Mutations in a minibinder directed at a MerR family regulator

The site studied on this MerR family transcriptional regulator from Aeromicrobium posed a mixed chemical problem. Its largely helical surface placed aromatic and aliphatic side chains beside several arginines and an aspartate, so a binder had to cover nonpolar groups while accommodating both kinds of charge. All structures and binding changes described here were computed, not measured.

Target sequence: MKVSELSRRTGVSIHRLRRWEAAGLVQAHRDGRGVRHFDDAAVRVVTFVAMARDLGFGLDRIGRIAPGYAAGRVSIDEYVGHLQTRLTEIDAQIAELQEQRRRVVDHVAWFDARRPHPLEESP

Starting binder, 63 residues: LIELLRKYGKNPRQARFAGFAYWMLANESKDPEAKKFYFKLSELFYKLFEIQLEEERRRRRRR

A model of the two together, with the target as the first chain:
Amino acid sequence: MKVSELSRRTGVSIHRLRRWEAAGLVQAHRDGRGVRHFDDAAVRVVTFVAMARDLGFGLDRIGRIAPGYAAGRVSIDEYVGHLQTRLTEIDAQIAELQEQRRRVVDHVAWFDARRPHPLEESP
Amino acid sequence: LIELLRKYGKNPRQARFAGFAYWMLANESKDPEAKKFYFKLSELFYKLFEIQLEEERRRRRRR
């Protein structure tokens, strides 16, 4: 199939598919006219990459997993291990954002207590 | 079968995951009949995912 059909079947933009092919995450073959063609197996690989990206995995980590996944060599226990690592990272990110939110609240409160009020609000 | 599709294929993200999950179950199954069944489920969920994507594109084009 051409890249446009692969994009249609997977919901992944042509731009992302080109980027992922260049990074070696999905394989294309060129026909006698130089046009890129993808096997039906590419749908499974691309949907895995898209799913892993949605979970926040970087392309380098996906590139280390995807060949084993395509070959059926990634066990469920191995995949769950990657997910558990990602959960730990997400929990750290939540904590960092909660701290940042508290700092923003403090700034708002500081100025709310001290900023000038509109002239019509004189007591 | 229809119950599985309803439970695990409510939207494209779920159908895509189910296709992936049954692919992994099939690869780890040692029983040939279970393996064949899980590969078939994986195929059905990927087809459902493709149908759902086309439906989403049709809804977006109506705007």

In the starting model, the binder's second helix lay across target Phe48, Met51, Tyr69 and Ile76, while its third ran past target Arg44 and the stretch from Arg8 to Gly11. Each design was made from, and compared with, the current lead, initially this starting binder.

Binding was examined for R13P+F17Y+E50R, and the predicted result was a large loss. In the lead, binder Arg13 and Glu50 formed salt bridges with target Asp54 and Arg9, respectively, and binder Phe17 rested on target Met51. The variant could not be placed reliably. Proline may have disturbed the second helix, and arginine at binder position 50 may have repelled target Arg9, but these effects were not separated.

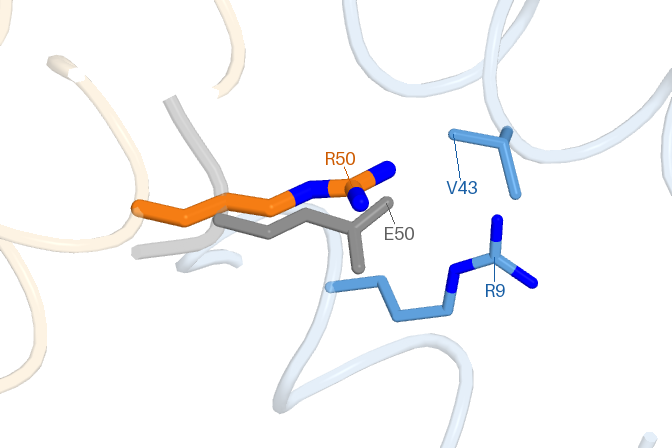
E50R beside target Arg9 and Val43, with the old side chain gray, the new one orange and target residues blue. Only one of the repeated predictions is pictured each time, with dashes for its possible hydrogen bonds; some don't hold up in repeat predictions, and the text doesn't count them.

The modelled interaction for F20V+W23F+Y46L was better than that of the starting binder, and this design became the current lead. On the second helix, binder Val20 kept contact with target Phe48, Met51 and Tyr69 but gave up Tyr79, while binder Phe23 lay against target Arg44 and Tyr69 as tryptophan had. On the third, binder Leu46 reached target Thr47 as well as Arg44. Binder Ser42 also gained a hydrogen bond to target Arg44. Smaller side chains may have let the helices seat better, although no single mutation could be credited.

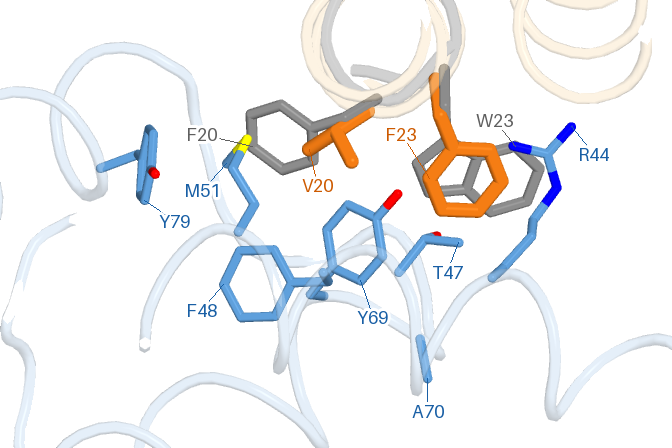
F20V+W23F among target Arg44, Phe48, Met51, Tyr69 and Tyr79.

With F49Y+E50D, predicted affinity worsened. Binder Phe49 had touched target Thr10 and Thr47; tyrosine hydrogen-bonded to the Thr10 backbone but lost Thr47. The shorter Asp50 of the binder moved its salt bridge from target Arg9 to Arg8. The new polar contacts apparently did not repay those lost, and the pair was dropped.

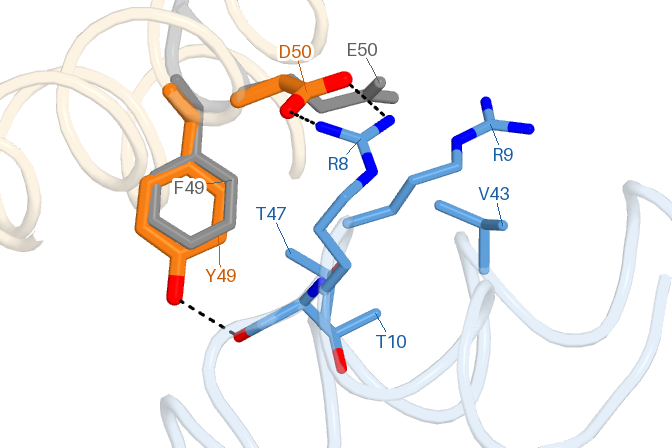
F49Y+E50D near target Arg8, Arg9, Thr10 and Thr47.

The R13M+L46F+E50Y variant was expected to bind far more weakly than the current lead. It removed the binder charges paired with target Asp54 and Arg9, and put a ring where binder Leu46 met target Arg44 and Thr47. No dependable complex emerged, so lost salt bridges and crowding both remained possible causes.

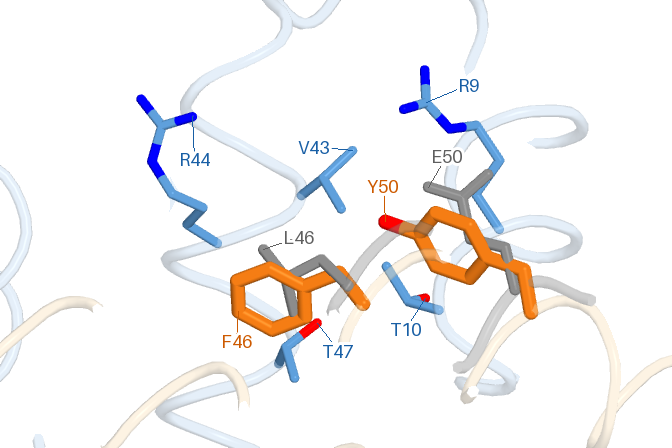
L46F+E50Y near target Arg9, Thr10, Arg44 and Thr47.

Calculations indicated that Y22F strongly disfavored complex formation. Binder Tyr22, on the second helix, had no persistent contact with the target, yet removing its hydroxyl left the binding mode uncertain. The contacts did not explain this result, and tyrosine was retained.

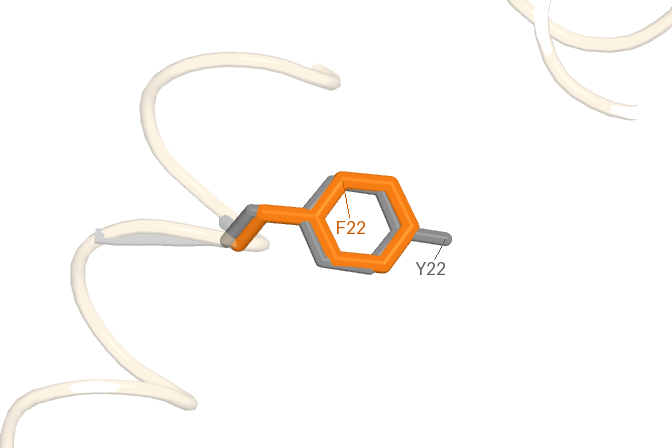
Y22F laid onto the earlier design's pose, with no target residue close enough to draw.

Between F49L and the current lead, the predicted advantage went to the variant, which was carried forward. Binder Leu49 only grazed target Arg9 and Thr10, whereas phenylalanine had rested on Thr10 and Thr47. Binder Val20 now reached target Thr47, and binder Arg16 exchanged its salt bridge with target Asp54 for a hydrogen bond to the target Thr10 backbone. Removing the ring may have given neighboring side chains room to settle.

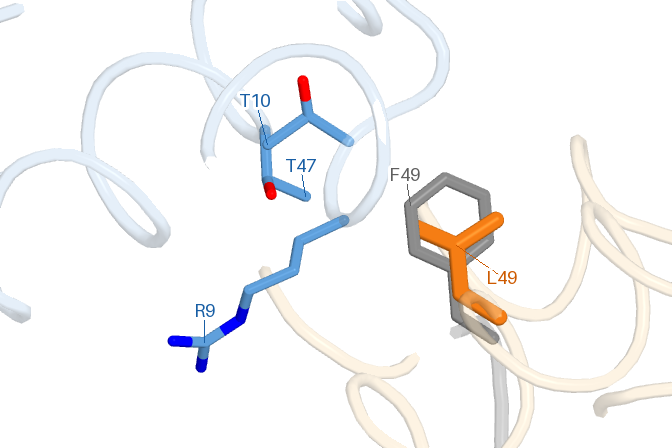
F49L beside target Arg9, Thr10 and Thr47.

For S42W, the computed result was a loss of binding. Binder Ser42, on the third helix, had hydrogen-bonded to target Arg44. Tryptophan merely lay against that arginine, and binder Leu46 lost contact with it. This suggested that the arginine was better served by a polar partner than by bulk at this position, and the lead was unchanged.

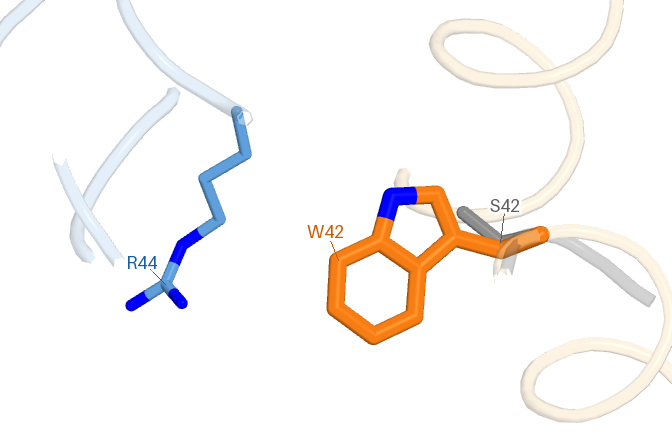
S42W beside target Arg44.

The interaction modelled for R16E+E50D was far worse than that of the current lead. Binder Arg16 had hydrogen-bonded to the target Thr10 backbone and touched target Thr47, Ala50 and Met51, while binder Glu50 had paired with target Arg9. The variant had no trustworthy pose. Glutamate cannot donate arginine's hydrogen bond, but the shortened acid at binder position 50 may also have contributed.

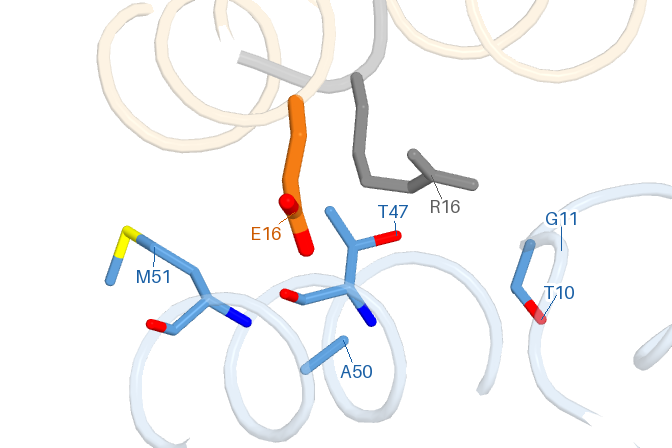
R16E near target Thr10, Thr47, Ala50 and Met51.

Predicted affinity improved with G19A+S42E, which became the current lead. Binder Glu42 formed a salt bridge with target Arg44 in place of serine's hydrogen bond. On the second helix, binder Gly19 had brushed target Arg44 and Tyr69, whereas alanine brushed Thr47. Binder Phe23 additionally reached target Gly72, while binder Arg16 withdrew from target Ala50 and Met51. Charge pairing and alanine's greater helix propensity were both plausible contributors.

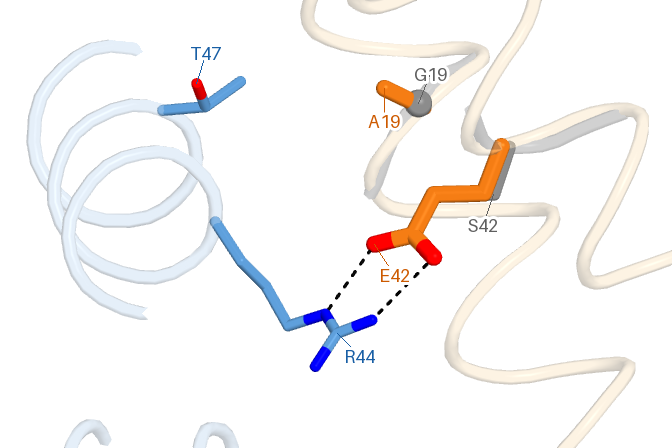
G19A+S42E near target Arg44 and Thr47.

The R61A variant was expected to bind about as tightly as the current lead and was not adopted. Neither side chain at this position, near the end of the binder's third helix, engaged the target consistently.

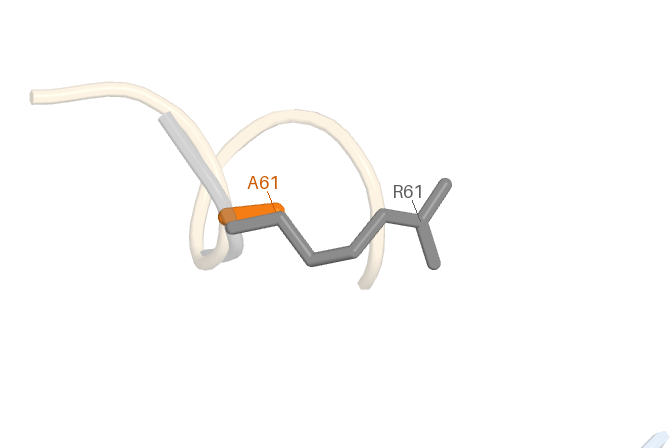
R61A, with no target residue close enough to draw.

Calculations indicated that I2E+K40E+E43D was roughly neutral toward complex formation. These positions on the binder's first and third helices lacked lasting target contacts before and after mutation. The added negative charge brought no evident benefit, and the lead stood.

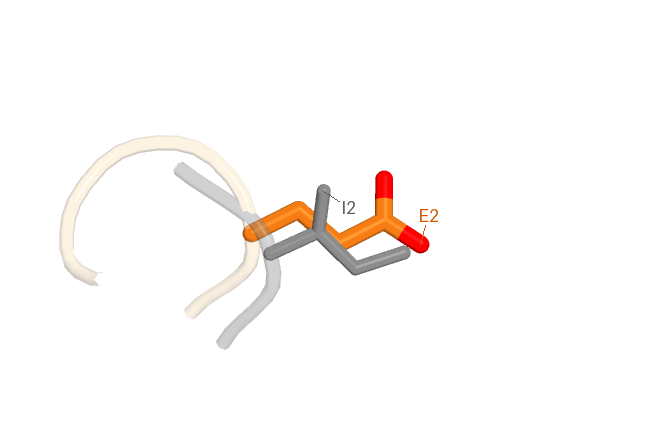
I2E, with no target residue close enough to draw.

Between R16L+F23Y+R57T and the current lead, predicted binding favored the lead by a wide margin. Binder Tyr23 kept the ring contacts and added hydrogen bonds to the backbone of target Tyr69, Ala70 and Gly72. Binder Leu16 touched target Thr47, Ala50 and Met51 but lost the hydrogen bond to the Thr10 backbone. Binder Thr57 no longer reached target Arg8, whose backbone arginine had bonded to despite their like charges, and binder Phe17 left target Met51. These losses may have outweighed the new bonds, although tyrosine was not tested alone.

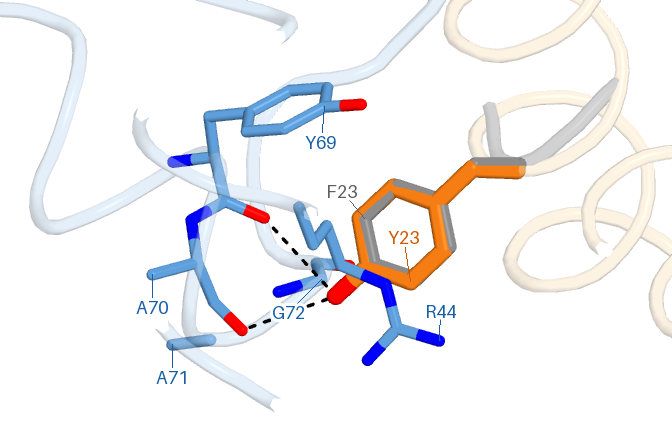
F23Y beside target Arg44, Tyr69, Ala70 and Gly72.

Binding was examined for F23K, and the prediction was a large loss, with no well-defined complex. Binder Phe23 had lain against target Arg44, Tyr69 and Gly72. Lysine removed that flat nonpolar surface and would bring a positive charge near the arginine, and either change could account for the result.

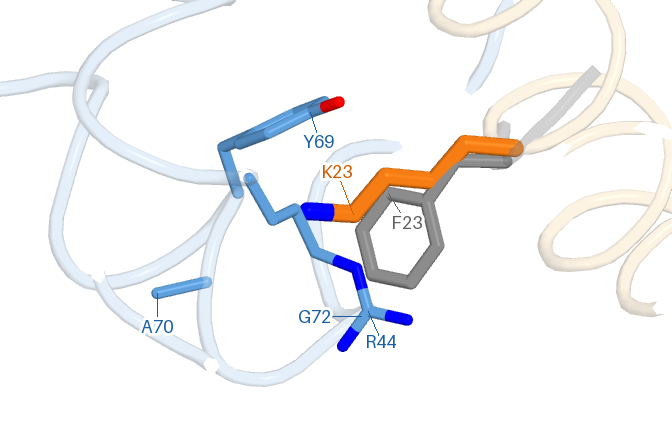
F23K laid onto the earlier design's pose, near target Arg44, Tyr69, Ala70 and Gly72.

The modelled interaction for R59A was about equal to that of the current lead, which was kept. This position late in the binder's third helix made no sustained target contact as either arginine or alanine.

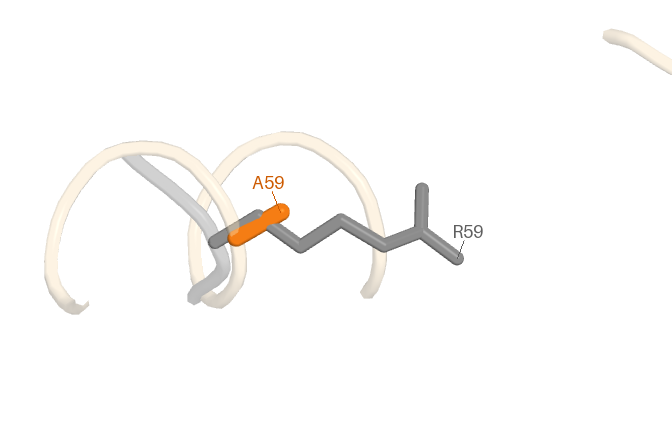
R59A, with no target residue close enough to draw.

With K36A+E43D, predicted affinity was essentially maintained. Both positions lay on the binder's third helix and stayed out of regular contact with the target. Neither mutation was carried forward.

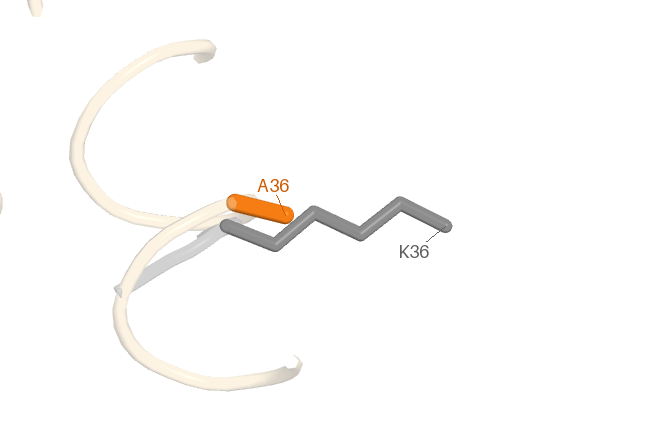
K36A, with no target residue close enough to draw.

The L48Q variant was expected to bind about as well as the current lead. Neither leucine nor glutamine at this third-helix position held any target contact. Binder Arg16 regained contact with target Ala50 without apparent benefit, and leucine was retained.

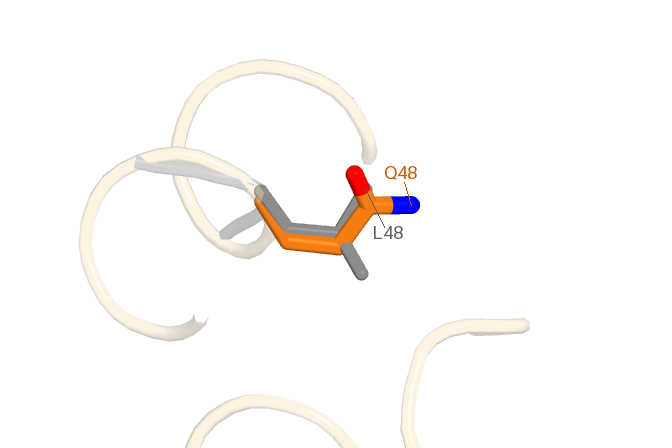
L48Q, with no target residue close enough to draw.

Calculations indicated that F23R+E43D+L48K disfavored complex formation. Binder Arg23 still lay against target Arg44 and Tyr69, but lost Gly72 and set its charge beside that of Arg44. Binder Asn27 also lost target Gly72, while binder positions 43 and 48 remained outside the interface. Repulsion was a likely cause, consistent with the lysine result, although this design did not isolate it.

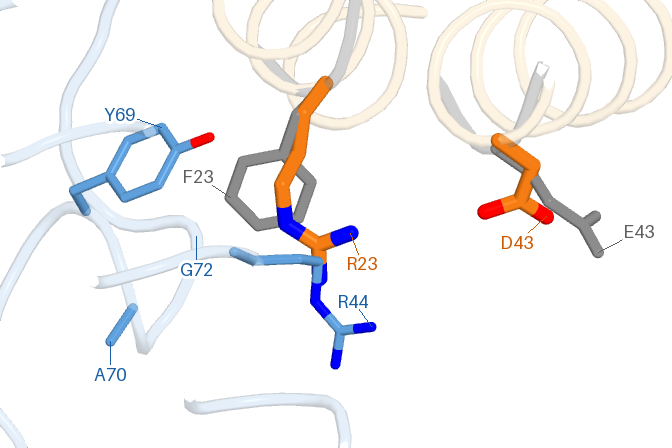
F23R+E43D, with target Arg44, Tyr69, Ala70 and Gly72 drawn.

E43D alone against the current lead was predicted to be a near tie, and it was not adopted. Neither acid engaged the target, and binder Arg57 moved its charge away from target Arg8 to little effect. This pointed to the other mutations as the source of the preceding loss.

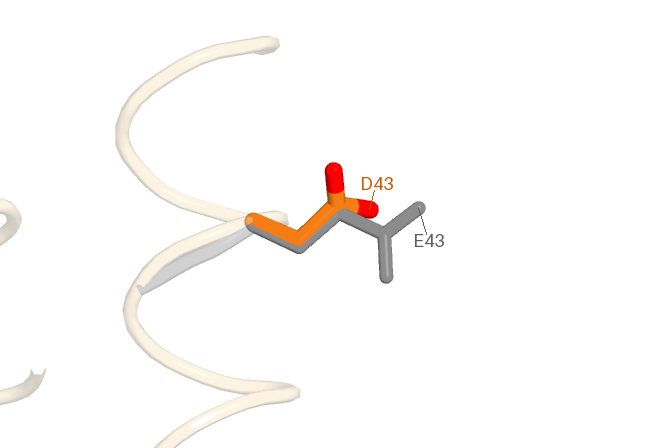
E43D, with no target residue close enough to draw.

The best design overall carried G19A+F20V+W23F+S42E+Y46L+F49L. It was predicted to bind far better than the starting binder, with a confidently modelled interface.

Final sequence: LIELLRKYGKNPRQARFAAVAYFMLANESKDPEAKKFYFKLEELFLKLLEIQLEEERRRRRRR

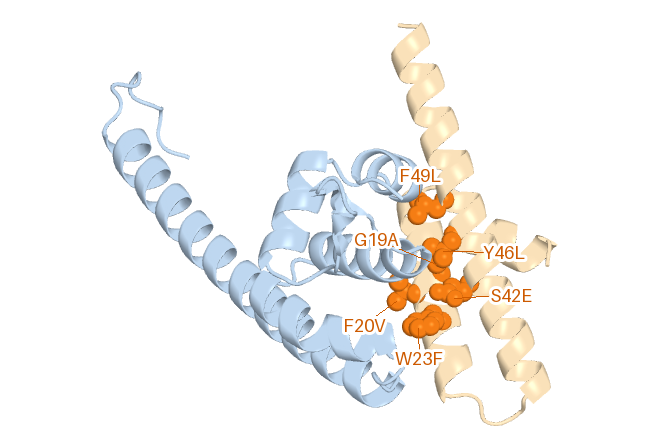
The final complex, with the target pale blue, the binder pale orange and side chains that differ from the start as orange spheres.

Taken together, the predictions favored a nonpolar center of moderate bulk. Binder Val20 and Met24 covered the patch around target Phe48, Met51, Tyr69 and Tyr79, flanked by binder Phe17 and Leu25, while binder Phe23 lay against target Arg44, Tyr69 and Gly72. Leucine was preferred to phenylalanine at binder position 49. Ala19, Val20, Phe23, Glu42 and Leu46 of the binder were supported as members of combinations.

Around this center, the favored design paired binder Glu42 with target Arg44, binder Glu50 with target Arg8 and Arg9, and binder Arg13 with target Asp54. Binder Arg16, Glu28 and Arg57 bonded to the backbone of target Thr10, Ile76 and Arg8, respectively. Every design that replaced binder Arg13, Arg16, Glu50 or Arg57 fared worse, though always alongside other mutations. The predictions argued against a positive charge at binder position 23, tryptophan at 42 and removal of the Tyr22 hydroxyl, whereas the changes tried at binder positions 2, 36, 40, 43, 59 and 61, and glutamine at 48, made little difference.